Reshaping a Minibinder Against a Bacterial Sialyltransferase

The surface covered by the binder was made largely of loops and short helical stretches, with leucine and proline side chains lying among charged and polar ones. It belonged to a family 29 glycosyltransferase (a sialyltransferase) from Alphaproteobacteria, and a 90-residue helical minibinder lay across it. All structures and outcomes described here were predicted by computation, and none was checked by experiment.

Target sequence: MCYRSALSEADLFEMLRGKSVALVGNALSLAERDCGAAIDACDIIIRCNRAPIPDVRSHGARTTFIATSIELPEEIMAERGASHILWMSPPRNALPAWIVRWPNFFLYPKARHEALNAKVPGRPTTGLMVIDLLARSRCRAVALYGFDFFKSQSLSGERDRTQGPHDFDAEERFVRALVAKDRRFSLN

Starting binder sequence: HHHEDEDDLEEALELYGRMLEELQRQAKRHPSPEIEQMLAEARKFYERALHSDNIAEDLRRFRAVVRLLYFLIQDAEEENEEEEEEEEEQ

The binder made contact through its second and third helices. The second ran past the target's Leu28, Glu32 and Phe150, while the third stretched from the target's Arg57 across Pro54 and Arg50 to Pro91. In each round, a script edited the incumbent, the best design so far, and the variant was compared with it.

In round 1, Met38Ile+Glu83Tyr ranked better and became the incumbent. Isoleucine at 38 kept methionine's contacts with the target's Leu28 and Phe150. Glu83 had only grazed the target, whereas tyrosine packed against its Pro90, Pro91 and Arg123, and the binder's Asn80 gained a hydrogen bond to that arginine. Aromatic rings sit well against prolines, making tyrosine the likelier contributor, although the edits were not separated.

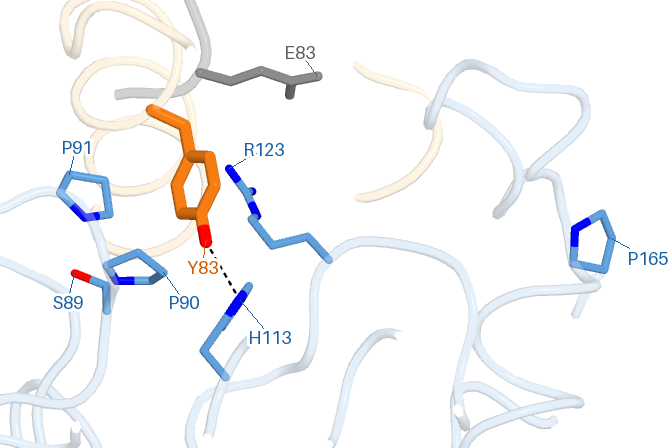
Glu83Tyr near the target's Pro90, Pro91 and Arg123, with the old side chain in gray, the new one in orange and target residues in blue. Each close-up shows one of several predicted models, with close polar atoms joined by dashes; the text counts only contacts that most of the models share.

Round 2 introduced Val65Met+Glu78Ala, which scored below the incumbent. On the third helix, Val65 had rested on the target's Leu28, and Glu78 had formed a salt bridge with its Arg50. Alanine could not supply that charge, but the variant could not be placed reliably on the target, so the cause remained uncertain.

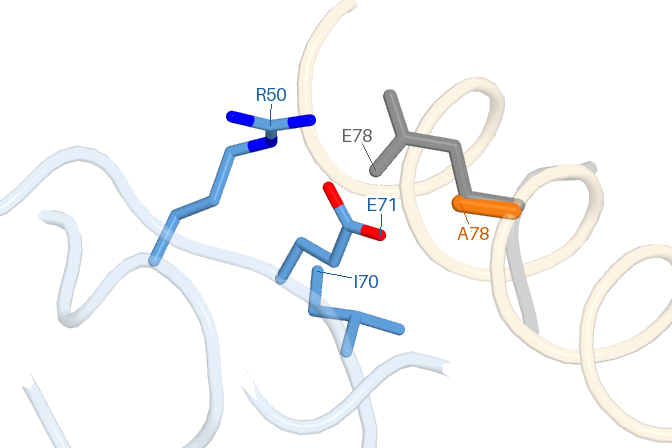
Glu78Ala beside the target's Arg50, Ile70 and Glu71.

Glu34Ala+Glu79Tyr, in round 3, was predicted to be severely damaging. Glu34 on the second helix had packed against the target's Phe150, and Glu79 on the third had shared a backbone hydrogen bond with its Arg123. Again no dependable complex emerged, leaving the effects of lost charge and altered size unresolved.

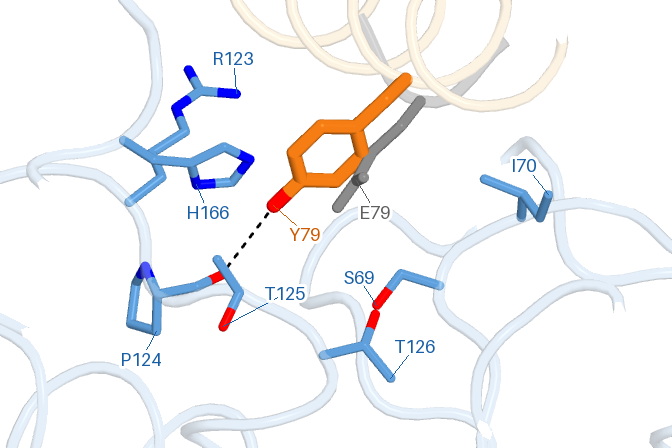
Glu79Tyr near the target's Ser69, Ile70, Arg123 and His166.

Round 4 tested Gln74Leu, which was predicted to be tolerated without benefit. Glutamine had brushed the target's Arg50, and leucine packed against it more fully, while the binder's Tyr83 lost contact with the target's Pro91. The extra packing brought no net gain, and the incumbent stayed.

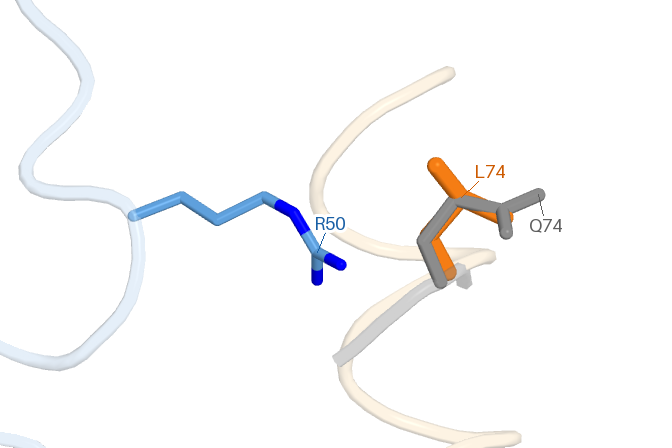
Gln74Leu next to the target's Arg50.

In round 5, Ile38Met+Glu82Gln scored above the incumbent and replaced it. The restored methionine touched the same target residues as isoleucine, Leu28 and Phe150. Farther along, Glu82 had hydrogen-bonded to the backbone of the target's Glu71, at the price of bringing like charges together. Glutamine instead packed on the target's Pro91 and Ala94. Relief of repulsion was a plausible explanation, even though the binder's Glu78 now approached the same acid.

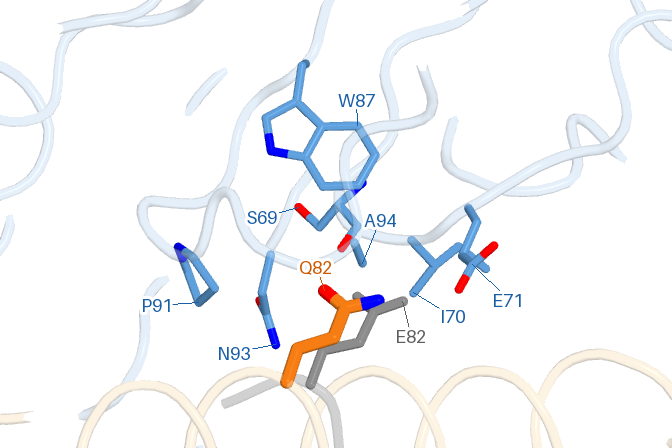
Glu82Gln among the target's Ile70, Glu71, Pro91 and Ala94.

The edits of round 6, Glu41Met+Arg60Tyr, were expected to reduce affinity sharply. Methionine at 41 kept contact with the target's Leu28, added Ser29 and removed a negative charge near Asp148, all apparently harmless. Tyrosine at 60 still packed on the target's Asp55 and Arg57, but offered Asp55 a hydrogen bond where arginine had made a salt bridge. That lost charge pair was the more obvious suspect, though either edit could have contributed.

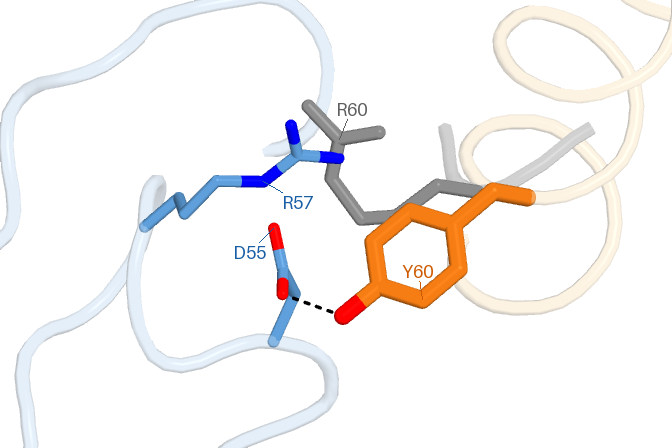
Arg60Tyr beside the target's Asp55 and Arg57.

Round 7 made the single edit Glu79Gln, and the variant ranked worse. Both side chains made only glancing contact with the target's Ser69, Ile70 and Arg123, so packing explained little. Because the two are nearly the same size, the result suggested that negative charge was useful here, perhaps through attraction to the target's Arg123.

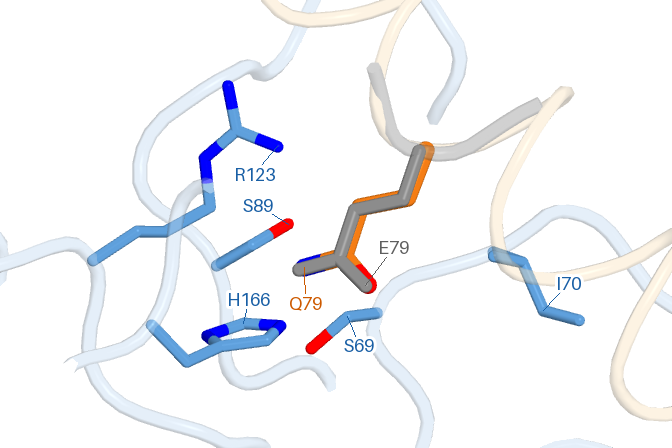
Glu79Gln near the target's Ser69, Ile70, Arg123 and His166.

With Glu34Val+Asn80Asp in round 8, the ranking hardly moved, and neither edit was kept. Valine gave up glutamate's packing on the target's Phe168 and merely skimmed Gln153. Aspartate turned a hydrogen bond with the target's Arg123 into a salt bridge, while the binder's Glu86 lost its bridge to the target's Lys110. These changes may have cancelled, or each may have mattered little.

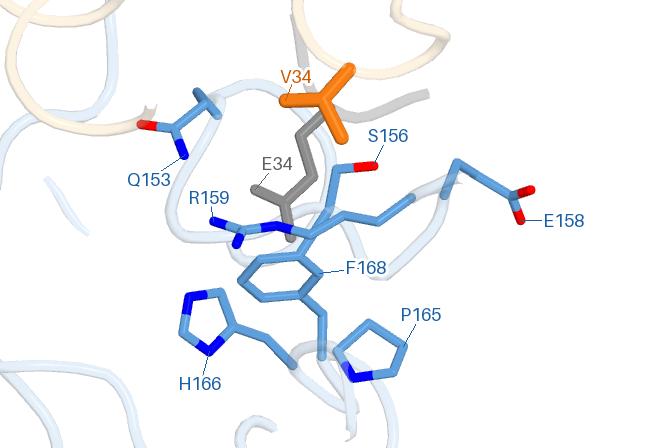
Glu34Val near the target's Gln153 and Phe168.

Round 9 brought Tyr83Glu+Glu86Gln, a pair predicted to be damaging. Glutamate at 83 formed a salt bridge with the target's Arg123 but abandoned tyrosine's packing on Ser89, Pro90 and Pro91. Glutamine at 86 stayed on the target's Pro91 without the bridge to Lys110. Since that bridge had also vanished in round 8 at no net cost, the missing ring seemed the better explanation.

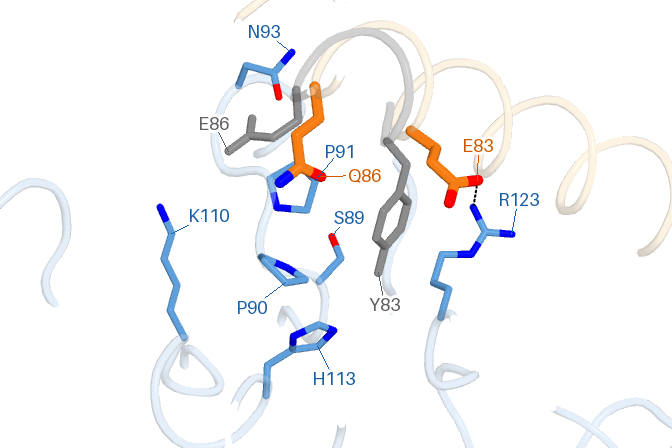
Tyr83Glu+Glu86Gln near the target's Pro90, Pro91, Lys110 and Arg123.

In round 10, Asp75Tyr+Glu86Gln ranked far worse. Asp75, in the middle of the contacting stretch of the third helix, had packed on the target's Arg50 and Ile70 and paired with the arginine's charge. Tyrosine kept Ile70 and reached the target's Asn49 and Thr126, but lost Arg50. Gln86 again lacked the bridge to the target's Lys110. The steeper fall than in round 9 suggested that a hydrogen bond to Thr126 was a poor substitute for a compact acid facing Arg50.

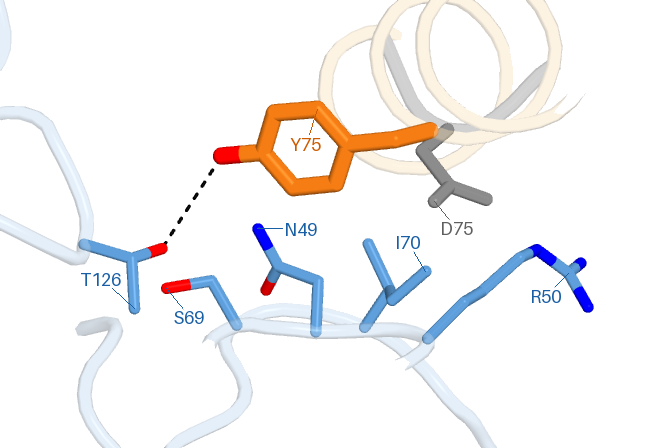
Asp75Tyr among the target's Asn49, Arg50, Ile70 and Thr126.

Arg61Asn+Ala64Tyr followed in round 11 and scored far below the incumbent. Arg61 had lain against the target's Glu32, and Ala64 against its Pro54. The modelling settled on no trustworthy arrangement for the variant. An alanine already touching the target may have left no room for a ring, but removing a positive charge beside Glu32 could also have hurt.

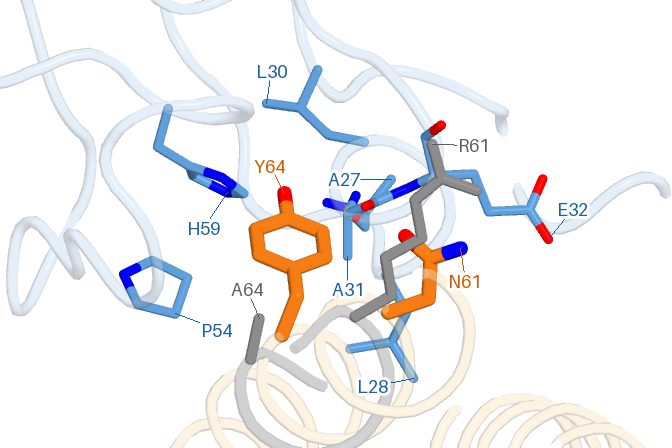
Arg61Asn+Ala64Tyr, laid onto the earlier design's pose, near the target's Leu28, Glu32 and Pro54.

Round 12 tried Glu57Ile+Glu85Pro, which ranked level with the incumbent and was not adopted. Glu57 had formed a salt bridge with the target's Arg57 while lying near its Asp34, and Glu85 had only grazed its Asn93. Neither replacement kept a steady contact. Attraction and repulsion at binder position 57 may have roughly balanced, and a helix-breaking proline was perhaps acceptable so near the chain's end.

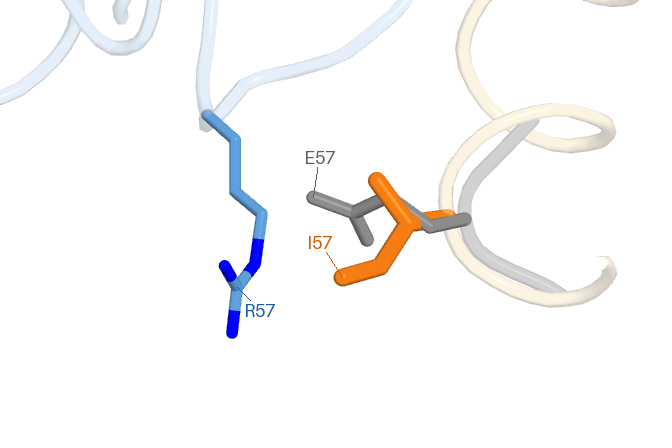
Glu57Ile near the target's Arg57.

In round 13, Leu68Ile was expected to enhance affinity greatly, and the variant became the incumbent. Leucine, on the third helix, had packed on the target's Leu28, Pro52 and Pro54. Isoleucine kept Leu28 and Pro54 and exchanged Pro52 for Asn26. These isomers differ only in where the side chain branches, so a better fit of shape was the natural inference, although the modest shift in contacts did not explain the size of the gain.

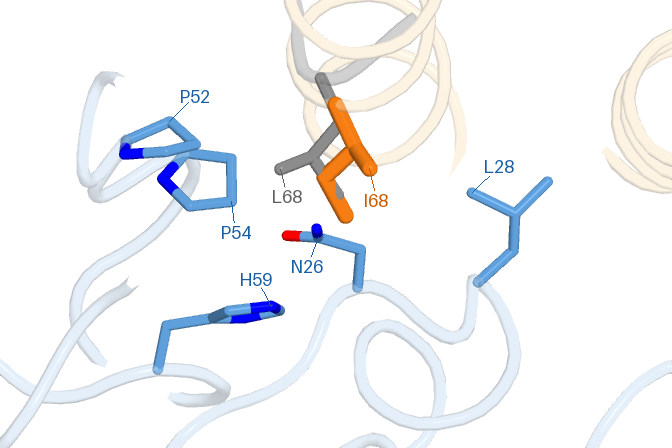
Leu68Ile among the target's Asn26, Leu28, Pro52 and Pro54.

Round 14 combined Gln74Leu+Glu89Pro and left the ranking essentially unchanged, so the incumbent stood. Gln74 had no steady partner, and leucine only just reached the target's Arg50. Near the binder's tail, proline lost glutamate's faint contact with the target's Asn93. Both positions appeared peripheral, in agreement with round 4 for position 74.

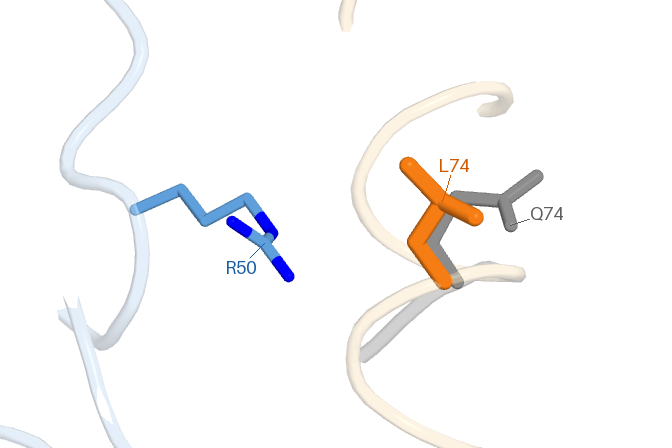
Gln74Leu beside the target's Arg50.

Gln82Glu, the edit of round 15, was predicted to be strongly damaging. Both side chains packed on the target's Ala94, but glutamate put a negative charge back beside its Glu71, and the binder's Ile68 lost contact with the target's Asn26. This lone reversal isolated position 82 and supported the idea that repulsion had been relieved in round 5.

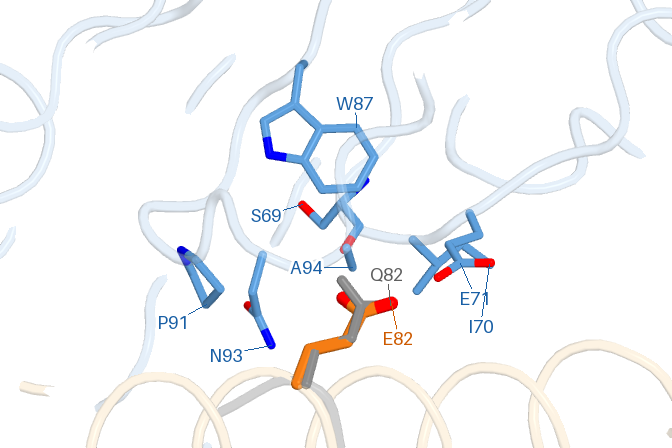
Gln82Glu near the target's Glu71 and Ala94.

In round 16, Val65Met+Glu81Arg was predicted to be advantageous, and both edits were carried forward. Valine had touched only the target's Leu28, whereas the longer methionine also reached Ala31 and Glu32. On the second helix, the binder's Gln37 and Glu41 gained contacts with the target's Lys151. Position 81 had no steady partner before or after, though its charge reversal could have acted at a distance. Broader packing by methionine was a reasonable explanation, but the same edit had accompanied a decline in round 2, so its partner edit or the surrounding sequence evidently mattered.

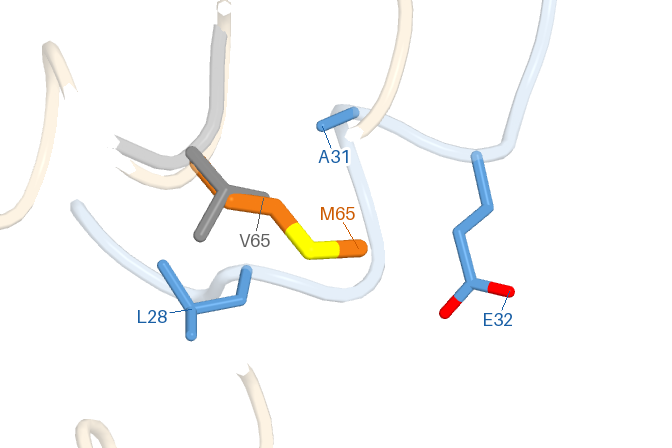
Val65Met against the target's Leu28, Ala31 and Glu32.

Round 17 tested Phe71Asn, which scored about the same as the incumbent and was not retained. Phenylalanine had covered the target's Arg50 and Pro52, while asparagine touched only Pro52. The binder's Gln82 also lost its hydrogen bonds to the backbone of the target's Ser69 and Glu71. Neither the ring nor those bonds seemed essential, a reminder that a visible contact need not contribute much.

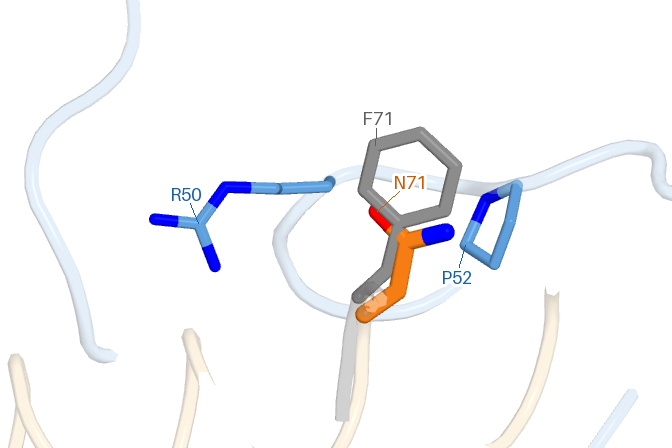
Phe71Asn beside the target's Arg50 and Pro52.

In round 18, Glu41Leu+Arg61Lys ranked worse. Glu41 had packed on the target's Leu28 and formed a salt bridge with Lys151, despite lying near the acids Glu32 and Asp148. Leucine made no lasting contact. Lysine at 61 preserved the positive charge and the packing on the target's Glu32, but no longer reached Ala31. Either loss could have accounted for the decline.

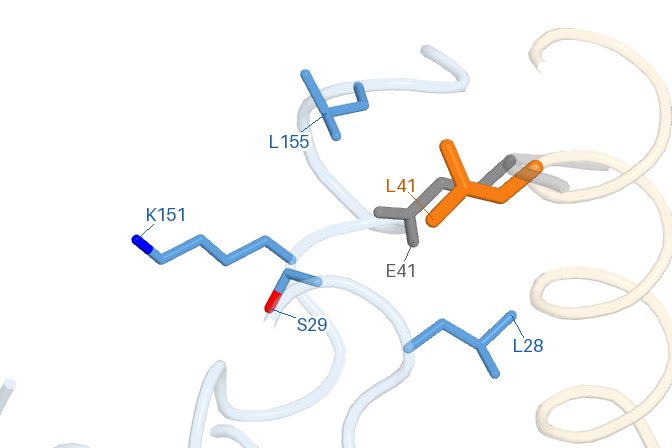
Glu41Leu near the target's Leu28 and Lys151.

The best design overall was therefore that of round 16. It differed from the start by Val65Met+Leu68Ile+Glu81Arg+Gln82Glu's reverse, Glu82Gln, together with Glu83Tyr. It ranked far better than the starting binder, and its interface was predicted with confidence.

Final binder sequence: HHHEDEDDLEEALELYGRMLEELQRQAKRHPSPEIEQMLAEARKFYERALHSDNIAEDLRRFRAMVRILYFLIQDAEEENRQYEEEEEEQ

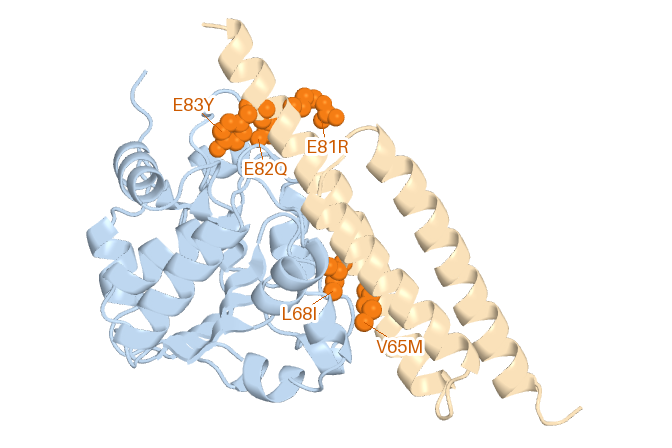
The final complex, with the target in pale blue, the binder in pale orange and the side chains that differ from the start as orange spheres.

The predictions favored nonpolar packing around the target's Leu28 and Pro54, with isoleucine at binder position 68 and, less certainly, methionine at 65 and a small residue at 64. Near the end of the third helix, they favored neutral glutamine at 82 beside the target's Glu71, an acid at 79, and probably tyrosine at 83 against the target's Pro91 and Arg123. Paired edits also argued for keeping the binder's Asp75 opposite the target's Arg50, its Arg60 opposite Asp55, its Glu41 near Lys151 and its Arg61 near Glu32. Binder positions 57, 71, 74, 85 and 89 appeared permissive. The clearest thing to avoid was an acid at 82, followed by loss of the charge at 79, and every variant carrying tyrosine at 60, 64, 75 or 79 ranked far worse.